# Replacements in an antibody Fv modelled against a DUF4936 family protein

The target was a DUF4936 family protein from unclassified Roseateles.

Target sequence (residues named without a prefix): MSQTTETVELYVYYKLDPAQAEEARRAFDLGFAAGVRLLQRQDSGADGSGSTLLTWMEIYRGPKEAVFALEAQVAQALAPFITAARHQECFRPLMPGMPSMPLTPVEPQDFTKP

Starting Fv (heavy chain H: and light chain L:, each numbered sequentially): VH: QVQLVESGPGRVKPSQTLSLTCTVSGDSISNSLILWNWIRQPAGKELEWIGRINGYERTSYNPSLKSRVTISVDRSKNEFSLTLNSVTAADTAVYFCGRQYQSEGISYWGQGTLVTVSS VL: AIQMTQSPSTLSASVGDRVTITCRASQDIMFSLAWYQQKPGKAPKLLIYDAYKLHSGVPTRFSGSGSGTEFTLTISSLQPDDFASYYCQQDFEGSTFGRGTKVEIK

Modelled complex:
């Protein structure tokens, strides 16, 4: 008997000081790089925006309980370097019953269809 | 069950240093997932965020106050404190401490303490 | 610094009215916005965080929406306990409060 496990994609974003980024990155890479995608917003730290802070995004994919447990571990690991609030957005797949997908896209989707 | 209580002098003279302490019960100041905030509100005016500190003592301050403000922790007393240097009448306000879990906003507030800056 | 423009500054309403308060950020803050209620002489109470998430114990007549630069707090049917001041707070880069909206009895 097969059973579909609820899977989610969790997006976590926050600001950080560039001075802390190297240490924060090392802490992240030490334990989490294989299971969590880490991105930096392309225009972070650029002059003209009024901000010198970086914006990071973490992307988690998998069973809901495992994703939130992993996020809590990442939050604790980064707390020595970052005081910004970690904002979250949690998404469900639009096609119910599909297996968990990797964090990378499987196939391009046509998002222009009516 | 979590409670925050501000304490400190009600009056501070101009050019002196304002010092306040927030005593925390029902949670640990060392909790790494919590941001400990200071906020103030002059009479009849809007709220102003002063800054925050986490359990690893990393701080973030309002840029308009950064040159004058320090936030610190005392783990042995389970407290965090605010120091504001070189005060003027513009620093007269009700001061609140606040507990924030991650992005969930400030869900626990102290009752507030009025600090008057006057001669 | 990110500025928050909150409107209206004062709103007169009757019990049962639908009330809408808006907040505009000077730059994209994604969903990093909270809403608070404050009554005279009291500390603020958290209503909404992350733009739309209802804080525990807050009545369901309160709802939040928006993202980016435009955000709305809605009270679907105003109750006597809802006459108060309301503040938005961005928490994306440092933190900034709006100037507040006072909801008064008509």
């Amino acid at each position: 008997m097969s059973q579909t496990t609820e899977t989610v994609e969790l997006y976590v974003y926050y600001k950080l000081d560039p001075a802390q980024a190297e240490e924060a990155r090392r802490a992240f890479d030490l334990g989490f790089a294989a299971g969590v995608r880490l991105l930096q917003r392309q225009d972070s730290g650029a002059d003209g925006s009024g901000s010198t802070l970086l914006t990071w995004m973490e992307i988690y994919r998998g069973p809901k309980e495992a994703v939130f447990a992993l996020e809590a571990q990442v939050a604790q690991a980064l707390a020595p370097f970052i005081t910004a609030a970690r904002h979250q957005e949690c998404f469900r797949p639009l096609m119910p019953g599909m297996p968990s997908m990797p964090l990378t896209p499987v196939e391009p989707q046509d998002f222009t269809k009516p | 069950q979590v409670q925050l209580v501000e304490s400190g002098p009600g009056r501070v003279k101009p050019s002196q240093t304002l010092s306040l302490t927030c005593t925390v019960s029902g949670d640990s100041i060392s909790n790494s997932l919590i941001l400990w905030n200071w906020i103030r509100q002059p009479a009849g005016k809007e709220l102003e965020w002063i800054g925050r500190i986490n359990g690893y003592e990393r701080t973030s301050y309002n840029p308009s106050l950064k040159s004058r403000v320090t936030i610190s922790v005392d783990r042995s007393k389970n407290e965090f404190s605010l120091t504001l240097n070189s005060v003027t009448a513009a620093d007269t306000a009700v001061y609140f401490c606040g507990r924030q879990y991650q992005s969930e906003g400030i869900s626990y507030w102290g009752q507030g303490t009025l600090v008057t800056v006057s001669s | 610094a990110i500025q928050m423009t909150q409107s209206p500054s004062t709103l007169s309403a009757s019990v049962g009215d639908r009330v809408t308060i808006t907040c505009r950020a000077s730059q994209d803050i994604m969903f990093s916005l909270a809403w608070y209620q404050q009554k005279p002489g009291k500390a603020p109470k958290l209503l909404i965080y992350d733009a739309y998430k209802l804080h525990s114990g807050v009545p369901t007549r309160f709802s939040g929406s928006g993202s980016g630069t435009e955000f709305t707090l809605t009270i679907s049917s105003l109750q006597p306990d809802d006459f108060a001041s309301y503040y938005c707070q961005q928490d994306f880069e440092g933190s900034t409060f709006g100037r507040g909206t006072k909801v008064e009895i008509k």

All structures and changes in binding were computational predictions, not measurements.

## Threonine at H:32, leucine at L:29 and glutamate at L:50

The starting Fv, the initial baseline, received threonine in place of H:Ser32, leucine in place of L:Ile29 and glutamate in place of L:Asp50. The serine had grazed Gln76 and Ala79, the isoleucine had brushed Tyr13, and the aspartate had hydrogen-bonded to His87.

The modelled interaction was essentially unchanged, and the baseline stayed. L:Glu50 bonded to both Tyr13 and His87, but lay near the like-charged Glu89, while L:Ser32 lost its bond to Tyr13. Gains and losses may have cancelled.

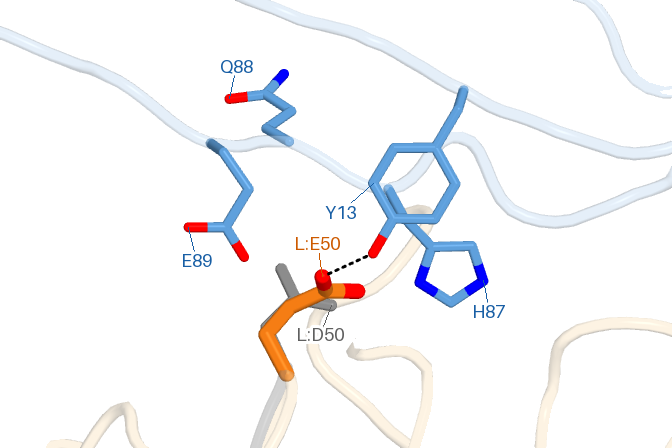
Glutamate in place of L:Asp50 near Tyr13, His87 and Glu89, with the old side chain gray, the new one orange and target residues blue. Each close-up shows one of several predicted models, with close polar atoms joined by dashes; the description keeps to bonds found in a majority of the models.

## Glycine at H:32 and L:91, phenylalanine at L:52

This design put glycine in place of both H:Ser32 and L:Asp91, and phenylalanine in place of L:Tyr52. The serine's contacts were marginal, but the aspartate's backbone had bonded to His87, and the tyrosine had lain against Glu89 and bonded to it.

The modelled interface deteriorated sharply, and no reliable arrangement emerged. Loss of the tyrosine hydroxyl or looser loops could have been responsible, but the effects were inseparable.

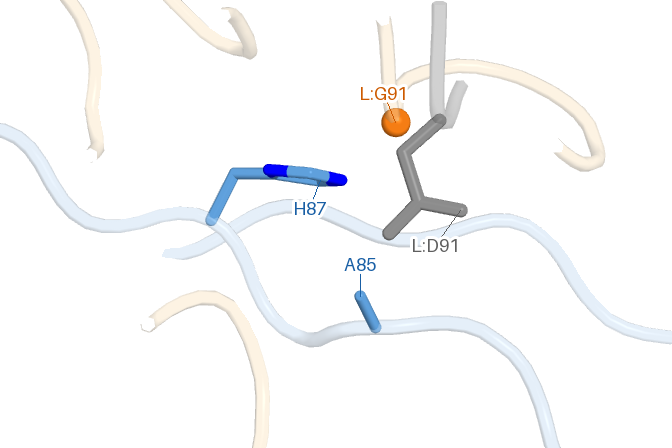
Glycine in place of L:Asp91, with Ala85 and His87.

## Threonine at H:103

Threonine was introduced in place of H:Ser103, a CDR-H3 residue that had bonded to the Arg86 backbone and rested against His87.

The modelled interaction became much weaker. The complex could not be placed with confidence, so no contacts explained why an added methyl group was so costly in this setting.

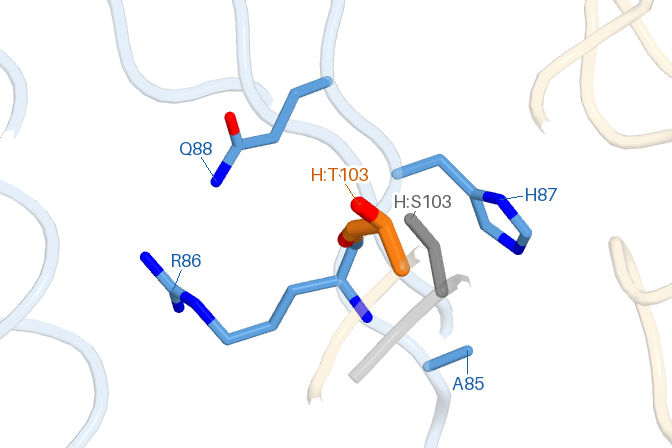
Threonine in place of H:Ser103, with Arg86, His87 and Gln88.

## Lysine at H:58

The design carried lysine in place of H:Arg58 in CDR-H2. The arginine had bonded to Gln20 and the Pro80 backbone, and leaned on Gln20 and Thr83.

Little changed in the modelled interaction, and arginine was retained. Lysine lay against Phe81 and Thr83 without those hydrogen bonds, suggesting that a long, flexible, positive side chain mattered more than the particular bonds.

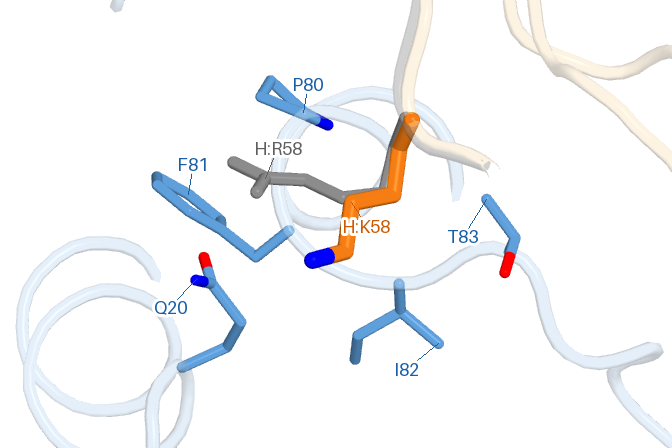
Lysine in place of H:Arg58, with Gln20, Pro80, Phe81 and Thr83.

## Proline at H:103

Proline was put in place of H:Ser103, removing the hydroxyl from the residue that had met the Arg86 backbone and His87.

The modelled interface improved, and this design became the baseline. Proline rested against Gln88, while neighbouring H:Gln102 formed a backbone-to-backbone bond with Arg86. L:Asp50 also gained contact with His87 and a bond to the Gln88 backbone. The ring may have held CDR-H3 in a shape suited to pairing with the target's main chain.

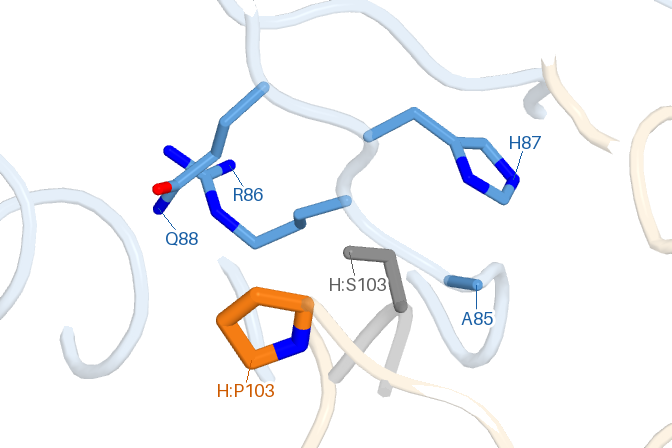
Proline in place of H:Ser103, with Arg86, His87 and Gln88.

## Histidine at H:58

The new baseline received histidine in place of H:Arg58, which by then touched Phe81 as well as Gln20, Pro80 and Thr83.

A much weaker modelled interaction resulted. Histidine contacted Gln20 and the loop from Phe81 to Thr83, and bonded to the Phe81 backbone. Since lysine had been tolerated without arginine's bonds, lost reach or charge was the likelier cause, though the contacts did not settle it.

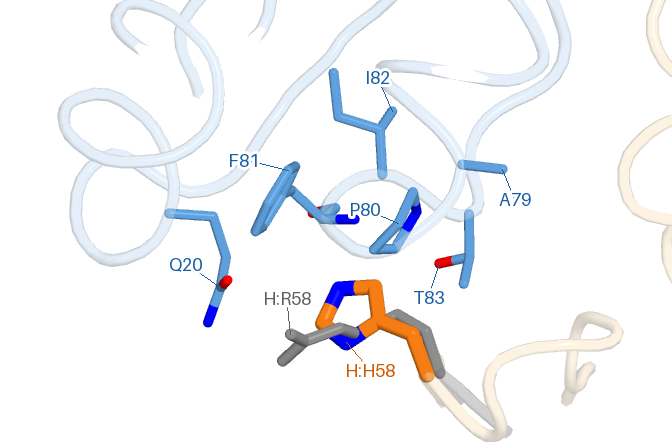
Histidine in place of H:Arg58, with Gln20, Phe81, Ile82 and Thr83.

## Valine at L:32

Valine was introduced in place of L:Ser32. This CDR-L1 serine had sat against His87 and bonded to both it and Tyr13, two strand residues of the target.

The modelled interface deteriorated severely and lacked a dependable geometry. A branched side chain with no hydroxyl probably fitted poorly between these polar rings.

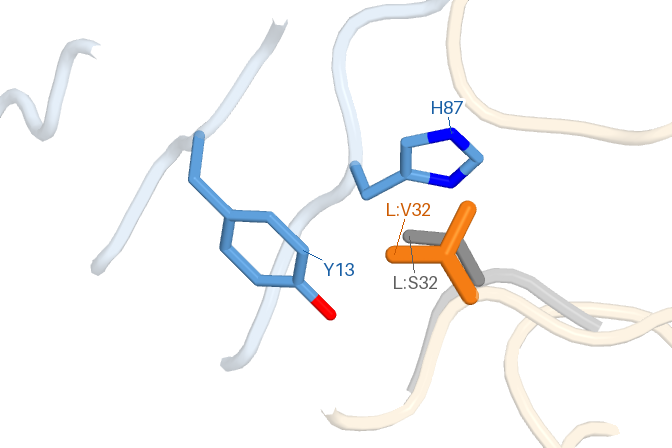
Valine in place of L:Ser32, with Tyr13 and His87.

## Leucine at L:32

Another design had leucine in place of L:Ser32, the hydrogen-bonding partner of Tyr13 and His87.

The modelled interaction weakened greatly. Leucine touched both rings but bonded to neither. The backbone bonds from L:Phe31 to Tyr13 and from L:Asp91 to His87 disappeared, as did contact between L:Phe92 and Tyr13. Its bulk appeared to displace its neighbours, and new contacts from H:Gln102 to Ala84 and Ala85 did not compensate.

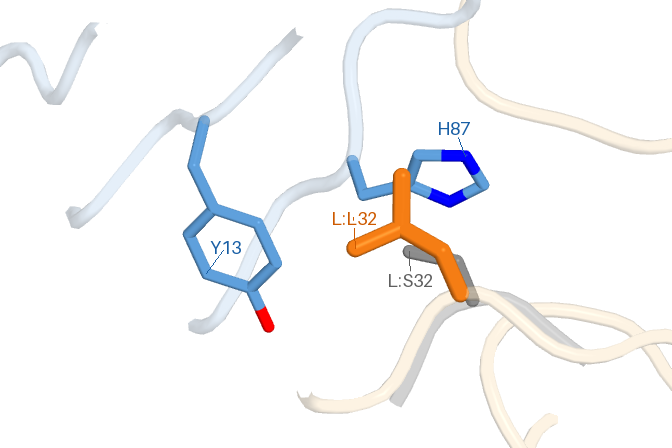
Leucine in place of L:Ser32, with Tyr13 and His87.

## Asparagine at L:32

Asparagine in place of L:Ser32 set an amide where the hydroxyl had met Tyr13 and His87.

The modelled interface deteriorated, though less than with valine or leucine. Asparagine touched both rings and kept a bond to His87, but L:Phe31 lost its bond to Tyr13 and L:Asp50 its bond to the Gln88 backbone. Polarity seemed to help, yet the site apparently also required serine's small size.

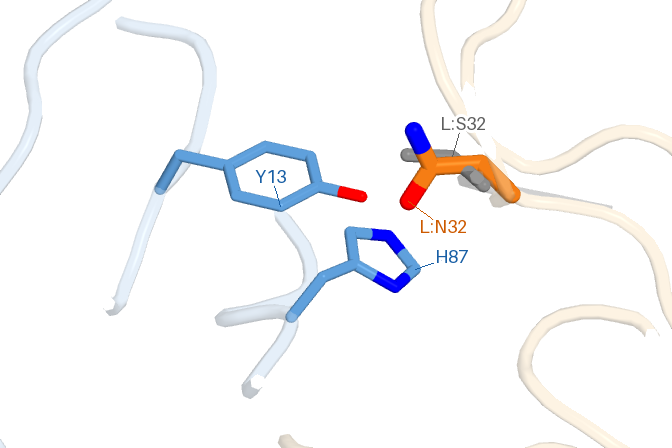
Asparagine in place of L:Ser32, with Tyr13 and His87.

## Tyrosine at L:91

Tyrosine was placed in CDR-L3 in place of L:Asp91, whose backbone had bonded to His87.

The modelled interaction was far weaker, with no trustworthy placement of the Fv. A backbone bond needs no particular side chain, so crowding by the ring or loss of the aspartate's support for the loop was a plausible, unconfirmed cause.

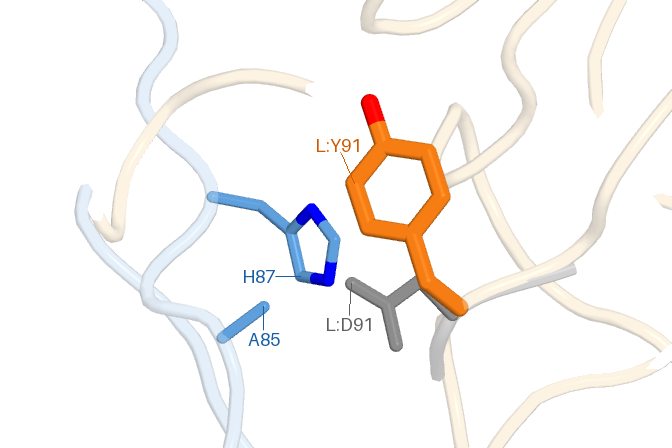
Tyrosine in place of L:Asp91, with Ala85 and His87.

## Tryptophan at L:93

This design had tryptophan in place of L:Glu93, which had bonded to Ser51 and lain along Lys15 and Leu53.

The modelled interface deteriorated markedly, and its geometry became uncertain. A flexible acid probably suited the nearby lysine and serine better than a large, uncharged ring did.

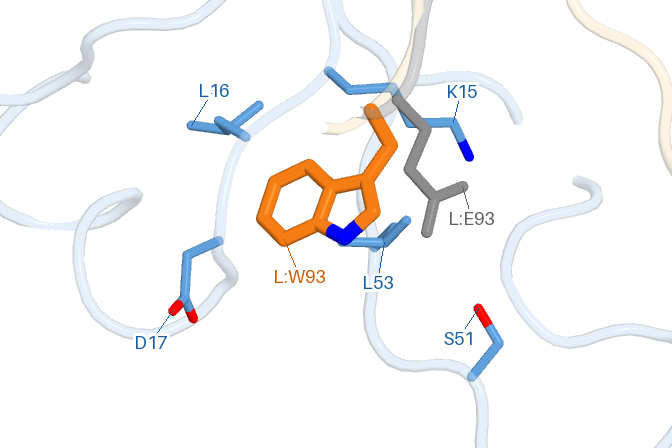
Tryptophan in place of L:Glu93, with Lys15, Ser51 and Leu53.

## Histidine at H:54, arginine at L:52 and tyrosine at L:92

The replacements were histidine in place of H:Asn54, arginine in place of L:Tyr52 and tyrosine in place of L:Phe92. The asparagine had bonded to the Ala79 and Ile82 backbones, the tyrosine to Glu89, and the phenylalanine had rested on Tyr13, Lys15 and Thr55.

Together they made the modelled interaction much weaker, leaving no credible complex. Separate patches had been disturbed at once, so no single replacement could be blamed.

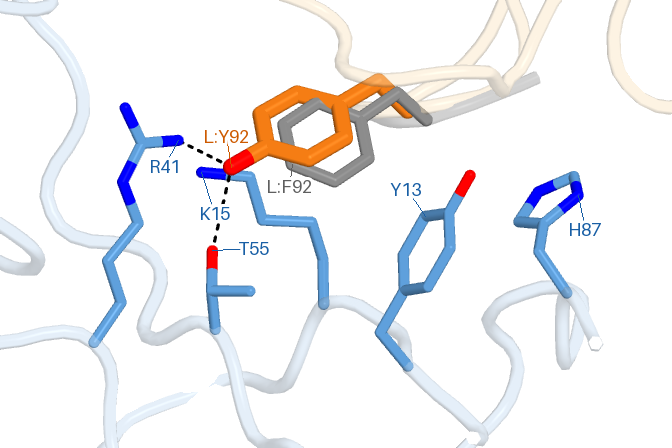
Tyrosine in place of L:Phe92, with Tyr13, Lys15 and Thr55.

## Glutamate at H:58, leucine at H:100 and L:31

The design combined glutamate in place of H:Arg58 with leucine in place of both H:Gln100 and L:Phe31. The arginine had bridged Gln20 and the Pro80 loop, and the glutamine had only grazed Ala85. The phenylalanine had touched Glu89 and bonded through its backbone to Tyr13.

The modelled interface deteriorated steeply, and the docking was unresolved. Charge reversal at H:58 was a possible cause, consistent with the lysine and histidine results, but either leucine could have contributed.

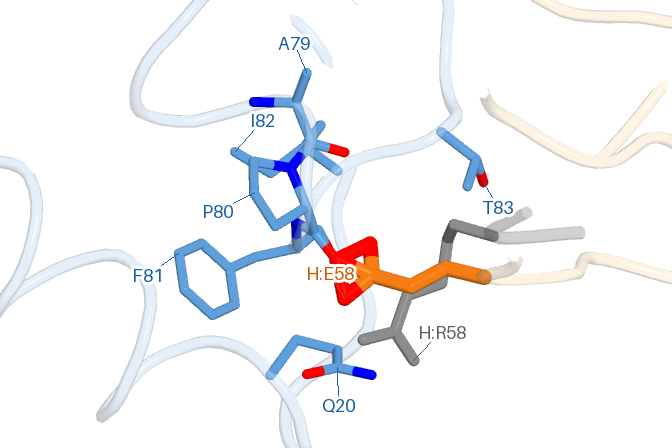
Glutamate in place of H:Arg58, with Gln20, Pro80, Phe81 and Thr83.

## Tryptophan at H:52

Tryptophan was introduced in place of H:Arg52, a CDR-H2 residue that had bonded to the Thr83 backbone.

The modelled interaction grew stronger, and the replacement joined H:Pro103 in the baseline. Tryptophan bonded to Thr83 and covered both it and Ala84, while H:Leu35 lost contact with Thr83. L:Asp91 gained contact with Ala85 and a further bond to His87. The small side chains of this target loop probably left room for a broad ring that could still donate a hydrogen bond.

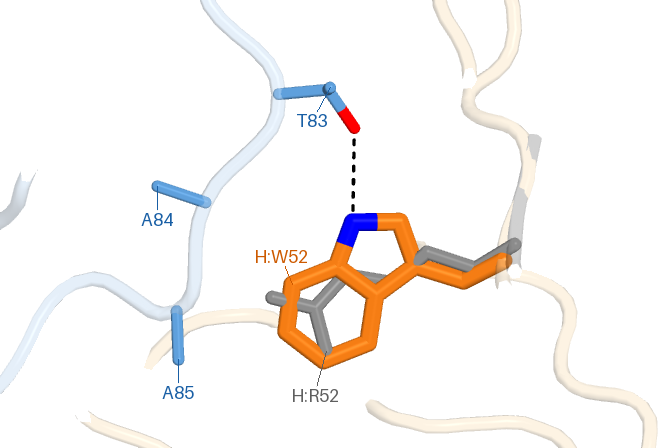
Tryptophan in place of H:Arg52, with Thr83, Ala84 and Ala85.

## Alanine at H:60, valine at H:102 and threonine at H:103

This design had alanine in place of H:Ser60, valine in place of H:Gln102 and threonine in place of H:Pro103. The serine had skimmed Thr83, the glutamine had lain against Arg86 and paired with its backbone, and the proline had touched Gln88.

The modelled interface improved, and all three replacements were kept. Each new residue preserved its predecessor's contacts. L:Ser32 gained a backbone bond to Tyr13, while a few heavy-chain contacts lapsed, so the contacts did not clearly explain the gain. Valine and threonine favor extended backbones and may have steadied the pairing with Arg86, but neither was isolated here. Threonine at H:103 had fared badly alone in the starting Fv, so its effect appeared to depend on context.

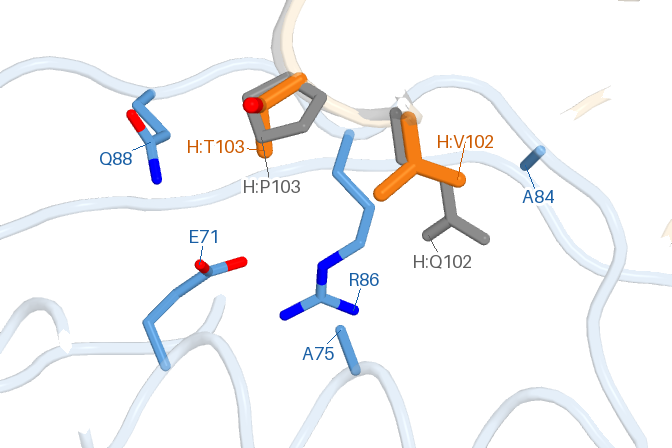
Valine in place of H:Gln102 and threonine in place of H:Pro103, with Arg86 and Gln88.

## The resulting design and the target's preferences

That design was the best overall, with a confidently predicted interface and a much stronger modelled interaction than the start. It carried H:Trp52, H:Ala60, H:Val102 and H:Thr103, with the light chain unchanged.

Final sequence: VH: QVQLVESGPGRVKPSQTLSLTCTVSGDSISNSLILWNWIRQPAGKELEWIGWINGYERTAYNPSLKSRVTISVDRSKNEFSLTLNSVTAADTAVYFCGRQYVTEGISYWGQGTLVTVSS VL: AIQMTQSPSTLSASVGDRVTITCRASQDIMFSLAWYQQKPGKAPKLLIYDAYKLHSGVPTRFSGSGSGTEFTLTISSLQPDDFASYYCQQDFEGSTFGRGTKVEIK

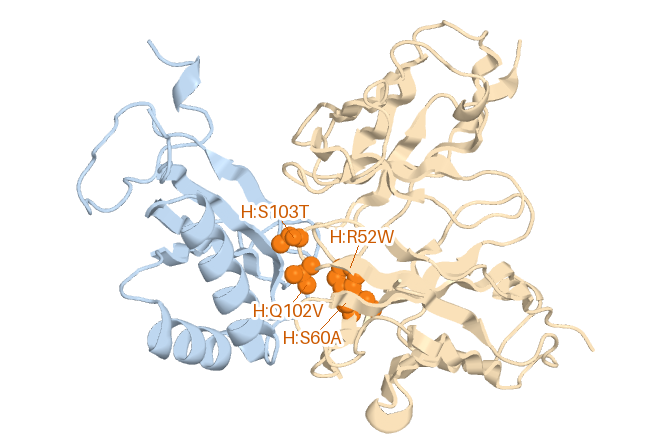
The final complex, with the target pale blue, the binder pale orange and side chains differing from the start as orange spheres.

At the target's strands, the predictions favored a small, polar serine at L:32 between Tyr13 and His87, with L:Asp50 and L:Asp91 also bonding to His87. They favored retaining L:Glu93 near Ser51 and Lys15. The aromatic L:Phe31, L:Tyr52 and L:Phe92 covered the surrounding surface, although none was tested alone.

Along the target's loop from Pro80 to Arg86, the predictions favored tryptophan at H:52, a long, positive side chain at H:58, and backbone pairing between H:102 and Arg86. That pairing was supported by proline at H:103, or by threonine in the final combination. H:Asn54 bonded to the target backbone, while H:Leu33 and H:Tyr56 lay against the adjoining helix.

The predictions argued against larger residues at L:32, bulky rings at L:91 or L:93, histidine at H:58, and threonine at H:103 as a lone change to the starting Fv.